# Designing a nanobody against a YgiT-type zinc finger protein

The target is a YgiT-type zinc finger protein from Cytophagales, or possibly one domain of it. The modelled site covers an early helix and the loop before it, along with later helical residues and the C-terminal tail.

Target sequence: MSTCSSGKRSYNNDAIAVEALIEAHVQFDYGKRSGPVAVYQCDECGQFHLTSRGSMNPKLEQYLRDGTMEKLRNASRWSAKWK

Starting nanobody sequence: QVQLVESGGGPVEAGGSLRLSCAASGRTGSILSLAWFRQAPGKEREFLSVLSWLINEISIADSVKGRFTMSRDPAKITVYLQMNGLKPEDTAVYYCAARTKFTGIASVGPEAYNDWGQGTQVTVSS

Predicted structure:
Amino acid sequence: MSTCSSGKRSYNNDAIAVEALIEAHVQFDYGKRSGPVAVYQCDECGQFHLTSRGSMNPKLEQYLRDGTMEKLRNASRWSAKWK
Amino acid sequence: QVQLVESGGGPVEAGGSLRLSCAASGRTGSILSLAWFRQAPGKEREFLSVLSWLINEISIADSVKGRFTMSRDPAKITVYLQMNGLKPEDTAVYYCAARTKFTGIASVGPEAYNDWGQGTQVTVSS
Repeated sequence: MSTCSSGKRSYNNDAIAVEALIEAHVQFDYGKRSGPVAVYQCDECGQFHLTSRGSMNPKLEQYLRDGTMEKLRNASRWSAKWK
Repeated sequence: QVQLVESGGGPVEAGGSLRLSCAASGRTGSILSLAWFRQAPGKEREFLSVLSWLINEISIADSVKGRFTMSRDPAKITVYLQMNGLKPEDTAVYYCAARTKFTGIASVGPEAYNDWGQGTQVTVSS
């Protein structure tokens, strides 16, 4: 069990944290509101967390720029509709 | 629904190697991730590795890093788990699992996966 004092969800490695970051944006379009933009490794627990501060993660930025995020959002809405 | 069929398990001597395969069929276009888990008798399912199409990356659990590797067939929805340096402690039923829905749950937990294979037994003799 993670004992991080931040109270944030912990991820075992960078790639898993980046997956969580992308998934958050698939499930919710933050638009102009503050949302998670990056991943960092926590000095306290050694695991990875999401943050709304700092430079946007390159994969998230790429997905927003090249239309991949919109494709993923459309696929998510379709799946939920057909449950 | 995604149907998953594992193969390649069996008995093996300590120090040996096995390669597990997991073939996916059905609604494979909806797959976000394919993962390997294992479960030894009396223990909880343990995450081993995941291929995420969401970020196009493979992640491997620290406990098996260096001994196990995951790969995929570039032509079809099939993933492999190469297991080297096997130990008696690796004896377990190995499962392939698919995640086809966005759940907000990290992909290392079994609760994130909605379709599971029947499992394949790996038995490592000392």

Residues are numbered sequentially along each chain, without an antibody numbering scheme, and CDR1 to CDR3 are the binder's variable loops. Every structure and effect on binding here comes from computation, not experiment. Each variant is built on and compared with the template, meaning the best design so far. The first template is the starting nanobody, which has no reliable modelled position on the target.

1. Is the Ser59 to Gly variant predicted to bind better than the template, worse, or the same? Worse. This CDR2 change removes a hydroxyl and loosens the backbone, but neither design can be placed reliably on the target, so contacts cannot explain the result. Ser59 stays.

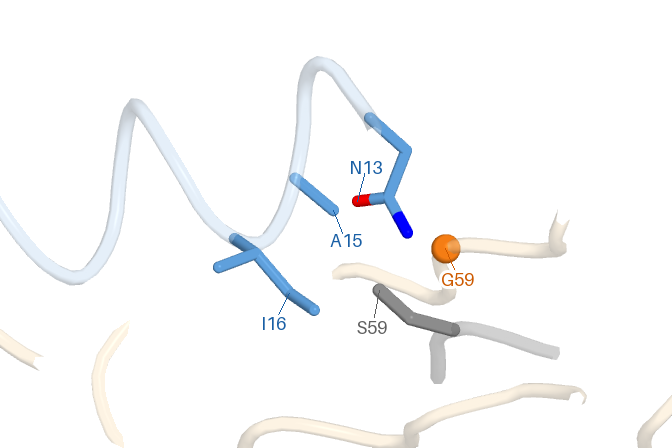
Ser59 to Gly, with the old side chain in gray, the new residue in orange, and target Asn13, Ala15 and Ile16 in blue. Each close-up shows one of several predicted models, with close polar atoms joined by dashes; the text goes by what most predictions agree on, which may be fewer bonds.

2. What's the verdict on Trp53 to Phe with Val108 to Glu? Favourable: predicted binding improves, and both changes enter the template. The binder now takes a defined position. Its Glu108, in CDR3, lies against target Asn12 and Ile16 and hydrogen-bonds to Asn12, including its backbone, as a valine side chain could not. Phe53 in CDR2 has no consistent partner at this stage. The new bonds plausibly help, but the two changes are not tested separately.

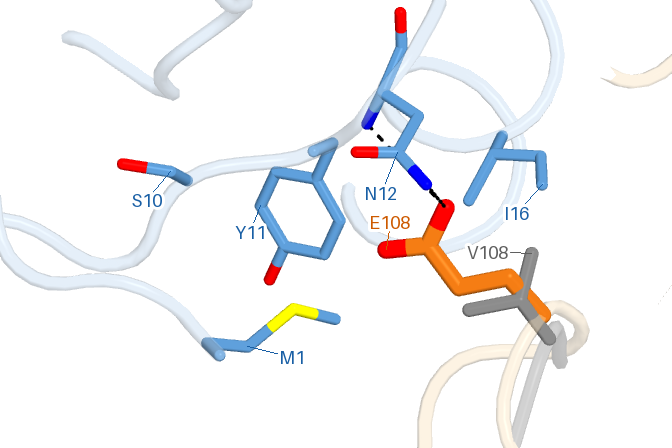
Val108 to Glu, with target Tyr11, Asn12 and Ile16.

3. Do Gly29 to Ser, Ser107 to Ala and Asn114 to Asp leave predicted affinity intact? No, it drops, and the template stands. Binder Ser107 hydrogen-bonds to target Glu19, whereas alanine only grazes Glu19 and Ile16. Binder positions 29 and 114 make no lasting contact before or after. The missing hydroxyl is the likeliest cost, despite a new bond from the binder's Phe102 backbone to target Gln27.

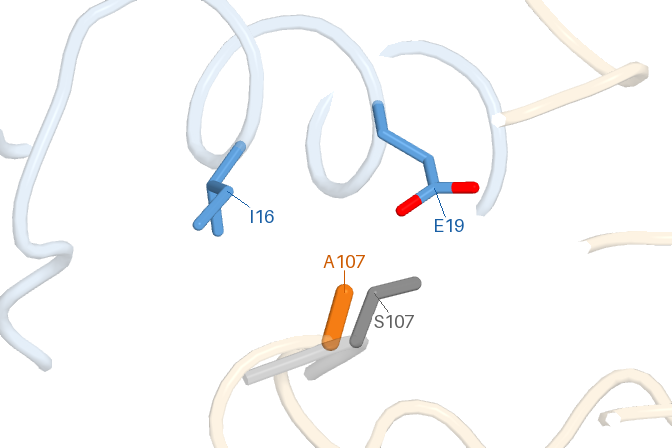
Ser107 to Ala, with target Ile16 and Glu19.

4. How does Arg99 to Lys with Ser107 to Gly compare with the template? It is predicted to bind far worse and is dropped. In the template, Arg99 forms salt bridges with target Glu19 and Glu23, and Ser107 also bonds to Glu19. The variant has no dependable placement. Lysine keeps the charge but may span the two acids less well than arginine's broad guanidinium group, while glycine has no hydroxyl to offer.

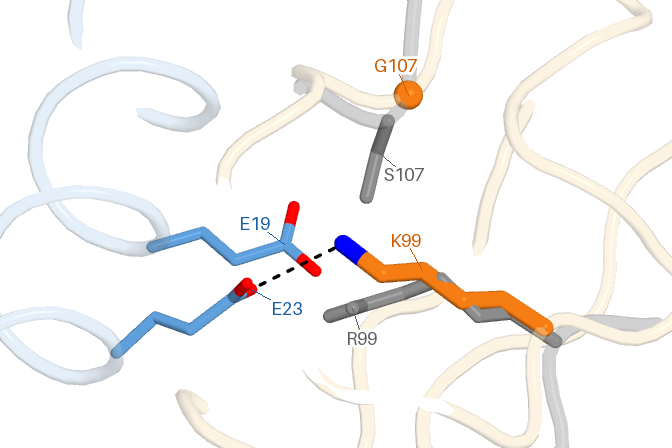
Arg99 to Lys and Ser107 to Gly, with target Glu19 and Glu23.

5. What's the verdict on Ser107 to Tyr? Unfavourable, with much weaker predicted binding, so serine stays. This change alone leaves the binder without a clear position. Tyrosine has a hydroxyl too, but carries it at the end of a large ring, which probably cannot fit where serine reaches target Glu19.

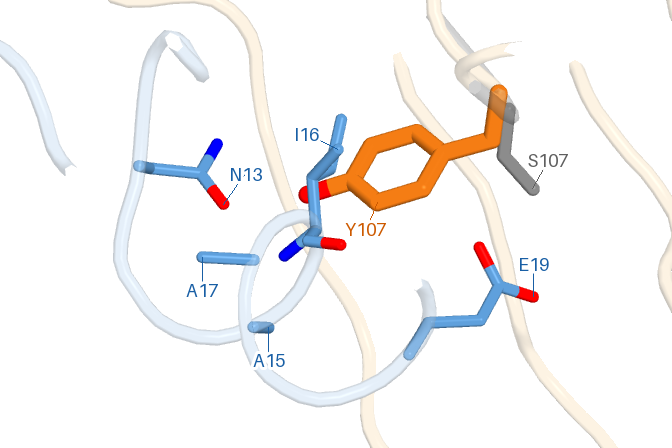
Ser107 to Tyr, laid onto the template's pose, with target Asn13, Ile16 and Glu19.

6. Does predicted affinity survive Leu54 to Ile, Ile55 to Leu and Ala106 to Phe? No, it falls sharply, and none is kept. The template's Leu54 rests against target Ile22, Glu23 and Leu72, its Ile55 against target Ala15, Val18, Glu19, Ile22 and Lys59, and its Ala106 against target Tyr11. The variant no longer settles on the target. Altered branching in CDR2 could spoil a close fit, as could the added ring in CDR3.

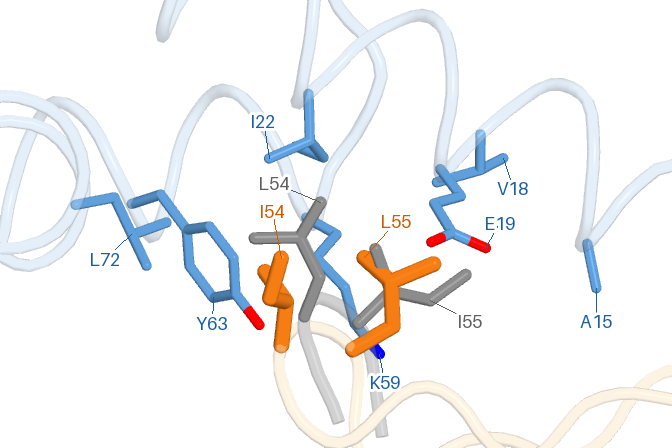
Leu54 to Ile and Ile55 to Leu, with target Val18, Ile22, Lys59 and Leu72.

7. Is the variant with Ser30 to Arg, Ile31 to Thr and Glu108 to Thr better, worse, or the same? Better in predicted binding, and it becomes the template. Two previously idle CDR1 positions now engage: Arg30 touches target Ala75 and bonds to its backbone, and Thr31 meets target Trp82. Binder Thr28 also gains packing on that tryptophan, and binder Arg72 bonds to the backbone of target Lys81. Thr108 keeps target Ile16 but gives up Asn12, while binder Phe47 leaves target Ile16 and CDR3 loses its backbone bonds to target Glu23. The hold on the tail appears to outweigh these losses.

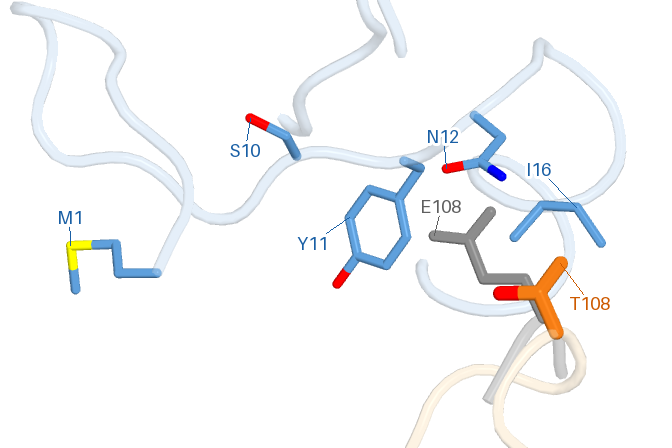
Glu108 to Thr, with target Tyr11, Asn12 and Ile16.

8. What's the verdict on Ser52 to Pro with Ser107 to Tyr? Unfavourable: computed binding is far weaker, and both serines stay. Each hydrogen-bonds to target Glu19 in the template, and without them no convincing complex emerges. Proline cannot donate that bond, but the tyrosine is already very damaging alone, so proline's share is unknown.

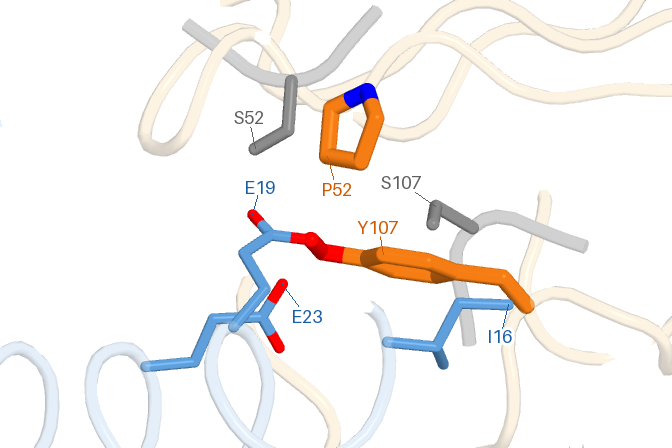
Ser52 to Pro and Ser107 to Tyr, with target Ile16, Glu19 and Glu23.

9. Does Thr28 to Asn leave predicted affinity intact? No, it drops steeply, and threonine is retained. Binder Thr28 lies against target Trp82 and bonds to it through its own backbone, whereas asparagine holds no stable contact. Binder Gly29, Leu32 and Leu34 also lose target Ala80, Trp78 and Trp82, respectively. Threonine's branched side chain may help shape CDR1 to receive the tail.

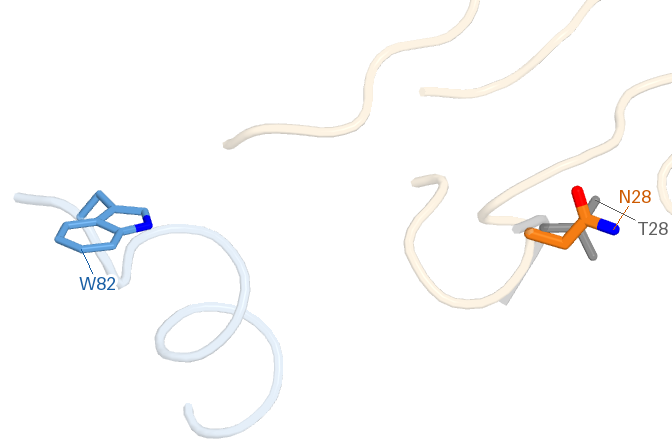
Thr28 to Asn, with target Trp82.

10. Do Gly29 to Ile, Val50 to Asn and Leu54 to Val make binding better, worse, or the same? Far worse, by prediction, so the template is unchanged. Ile29 loses glycine's backbone bond to target Ala80. The shorter Val54 keeps target Ile22 and Tyr63 but no longer reaches Glu23 or Leu72, and Asn50 only brushes target Ile16 and Glu19. Thr108 gains target Asn12, but CDR1 sheds further contacts with target Trp78, Trp82 and Glu19. A looser fit in both CDR1 and CDR2 is the likely cause.

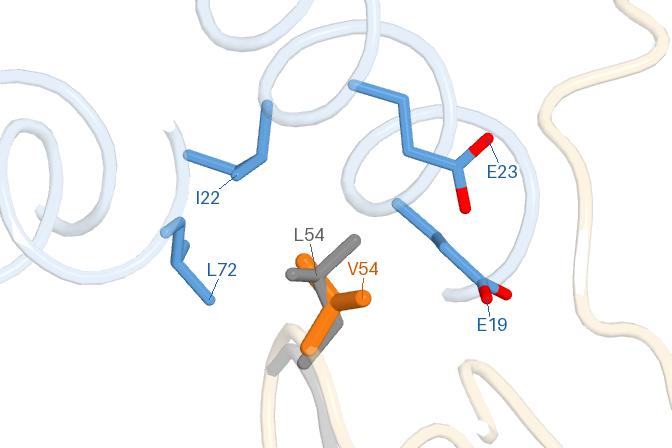
Leu54 to Val, with target Glu19, Ile22, Glu23 and Leu72.

11. What's the verdict on Leu34 to Glu with Leu54 to Gly? Unfavourable, with far weaker binding expected, and neither is kept. The template's Leu34 sits against target Trp82, and its Leu54 against target Ile22, Glu23 and Leu72. The variant cannot be placed with confidence. Putting a charge beside the tryptophan and deleting a hydrophobic side chain could each be costly.

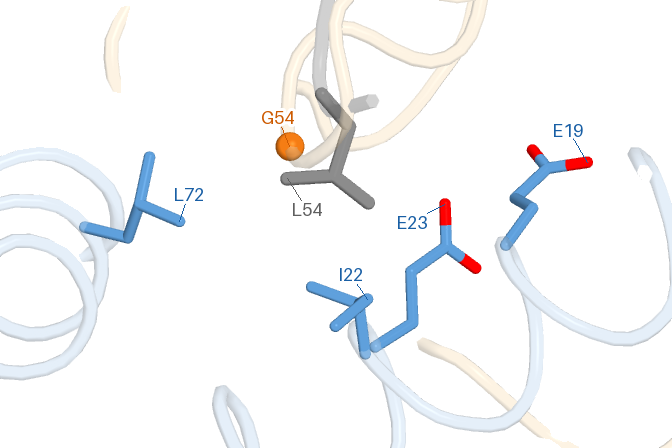
Leu54 to Gly, with target Glu19, Ile22, Glu23 and Leu72.

12. Does Leu54 to Phe leave predicted affinity where it is? No, it actually increases, and Phe54 joins the template. The residue keeps target Ile22 and its backbone bond to target Tyr63, while trading target Glu23 and Leu72 for Glu19 and Trp78. The backbone of binder residues 102 to 104 gains bonds to target Gln27 and Glu23, although binder Ser33 and Ala106 lose target Glu19 and Tyr11, respectively. The larger ring seems to help by spanning the target's helix and tail.

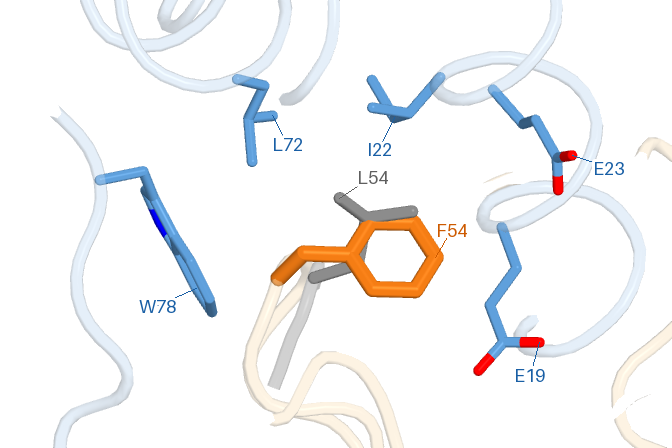
Leu54 to Phe, with target Glu19, Ile22, Leu72 and Trp78.

13. How does the variant with Leu34 to Gln, Ile55 to Leu and Ser59 to Thr compare? Its predicted binding is far worse, and it is set aside. In the template, Leu34 meets target Trp82, Ile55 nestles against the early helix, and Ser59 bonds to target Asn13 and touches Ile16. The variant has no trustworthy pose. Leucine at 55 again accompanies a large loss, which hints that shape matters there, though other changes come with it both times.

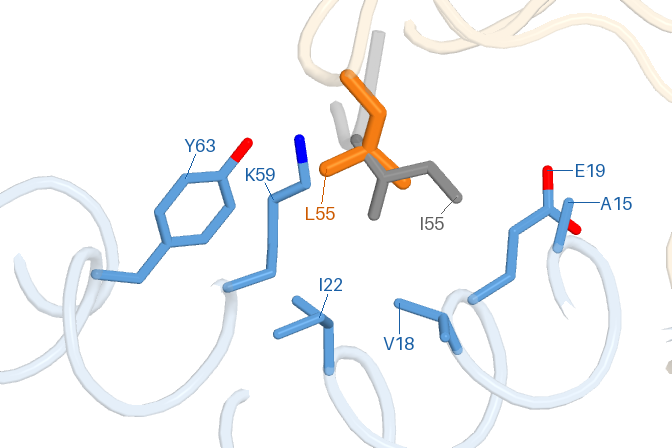
Ile55 to Leu, laid onto the template's pose, with target Ala15, Val18, Ile22 and Lys59.

14. What's the verdict on Val50 to Ile, Thr108 to Glu and Gly109 to Arg? Favourable: modelled binding improves, and all three are carried forward. The longer Ile50 presses on target Ile16, which valine only skims. Glu108 reaches target Tyr11 and Asn12 as well as Ile16, and bonds to the Asn12 backbone. Position 109 still has no regular partner. Binder Ser33, Phe47 and Phe54 pick up target Glu19, Ile16 and Leu72, respectively, while binder Ser59 slips off Ile16. Fuller packing around that target isoleucine may explain the gain.

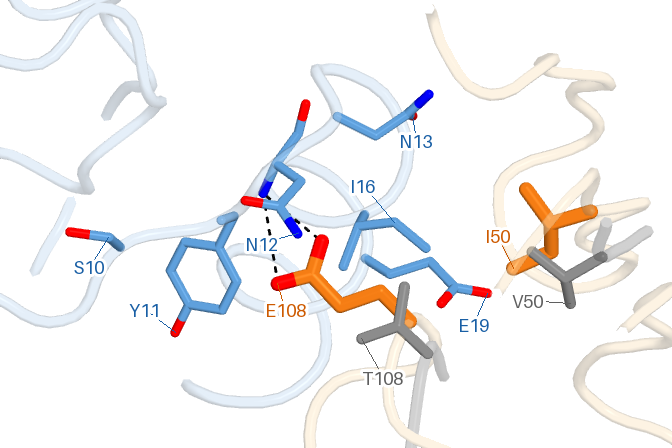
Val50 to Ile and Thr108 to Glu, with target Tyr11, Asn12 and Ile16.

15. Is predicted affinity preserved after Gly29 to Ala, Leu32 to Phe and Phe54 to Ile? No, it falls a long way, and the template stands. Ala29 loses the backbone bond to target Ala80, Phe32 shifts from target Trp78 to Ala75, and Ile54 gives up target Leu72 and Trp78. Binder Ala24 and Thr28 also release target Trp82. Much of the hold on the tail is gone, which probably outweighs a new contact between binder Phe102 and target Ser76.

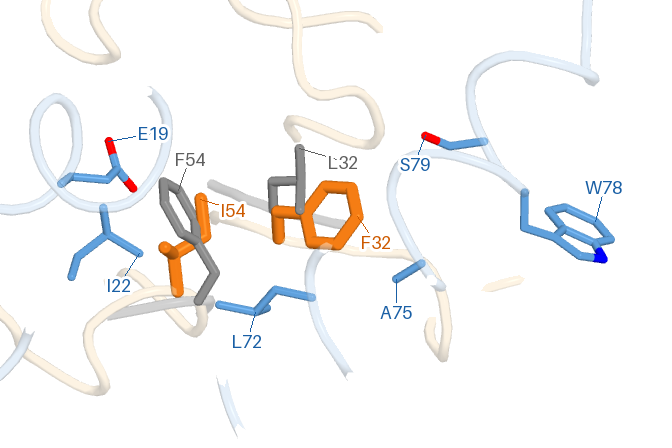
Leu32 to Phe and Phe54 to Ile, with target Ile22, Leu72, Ala75 and Trp78.

16. Is the Ser33 to Lys variant better, worse, or the same? Far worse in predicted binding, so serine stays. Binder Ser33 hydrogen-bonds to target Glu19, and with lysine the complex becomes uncertain. A positive charge might seem suited to that acid, but the long side chain probably lacks room among the binder residues already gathered there.

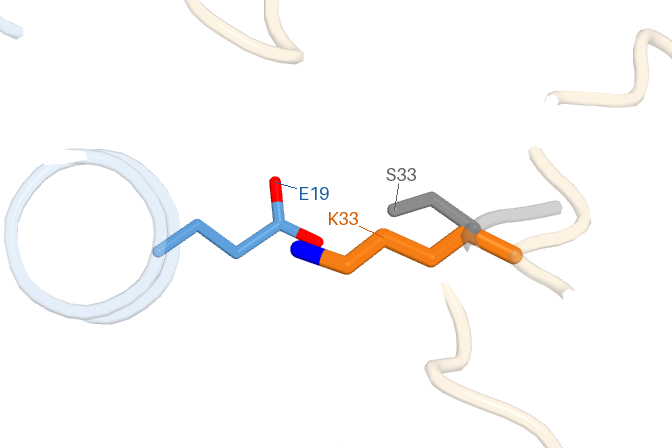
Ser33 to Lys, laid onto the template's pose, with target Glu19.

The best design is variant 14, which has a confidently modelled interface and is predicted to bind far better than the start. It carries Ser30 to Arg, Ile31 to Thr, Val50 to Ile, Trp53 to Phe, Leu54 to Phe, Val108 to Glu and Gly109 to Arg. Only the change at 54 is tested alone, and neither Arg30 nor Arg109 holds a steady contact in the final model.

Final sequence: QVQLVESGGGPVEAGGSLRLSCAASGRTGRTLSLAWFRQAPGKEREFLSILSFFINEISIADSVKGRFTMSRDPAKITVYLQMNGLKPEDTAVYYCAARTKFTGIASERPEAYNDWGQGTQVTVSS

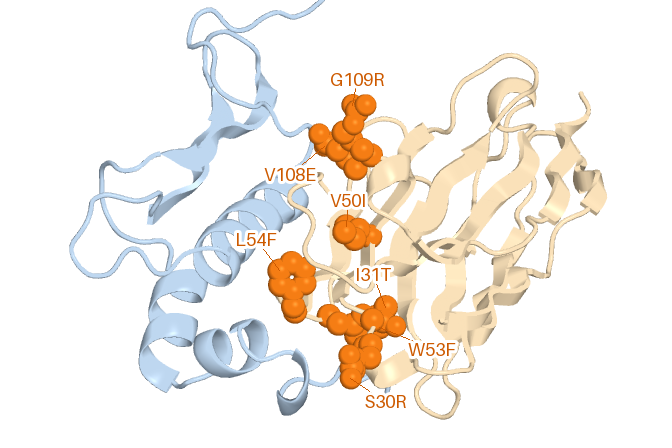
The final complex, with the target in pale blue, the binder in pale orange, and side chains that differ from the start as orange spheres.

Around the target's acidic Glu19 and Glu23, the predictions favour a compact polar network. Binder Arg99 pairs with both acids, the small hydroxyl side chains of Ser33, Ser52 and Ser107 bond to target Glu19, and the CDR3 backbone bonds to target Glu23.

Beside this network they favour well-fitted hydrophobic groups: an aromatic ring at binder position 54 against target Ile22, Leu72 and Trp78, isoleucine at 55 along the helix, and binder Ile50 and Phe47 on target Ile16. Glutamate at binder position 108 adds a bond to target Asn12, though threonine also appears in an improved variant.

At the tail, the favoured design surrounds target Trp82 with binder Thr28, Thr31, Leu34, Phe53 and nonpolar framework residues. It also keeps binder Leu32 on target Trp78 and the Gly29 backbone on target Ala80.

The clearest things to avoid, by prediction, are bulky replacements for the binder's serines at 33 and 107, and asparagine at 28. Combined changes also argue, less directly, against polar residues at 34, smaller or beta-branched residues at 54, leucine at 55, and replacing Gly29 or Arg99.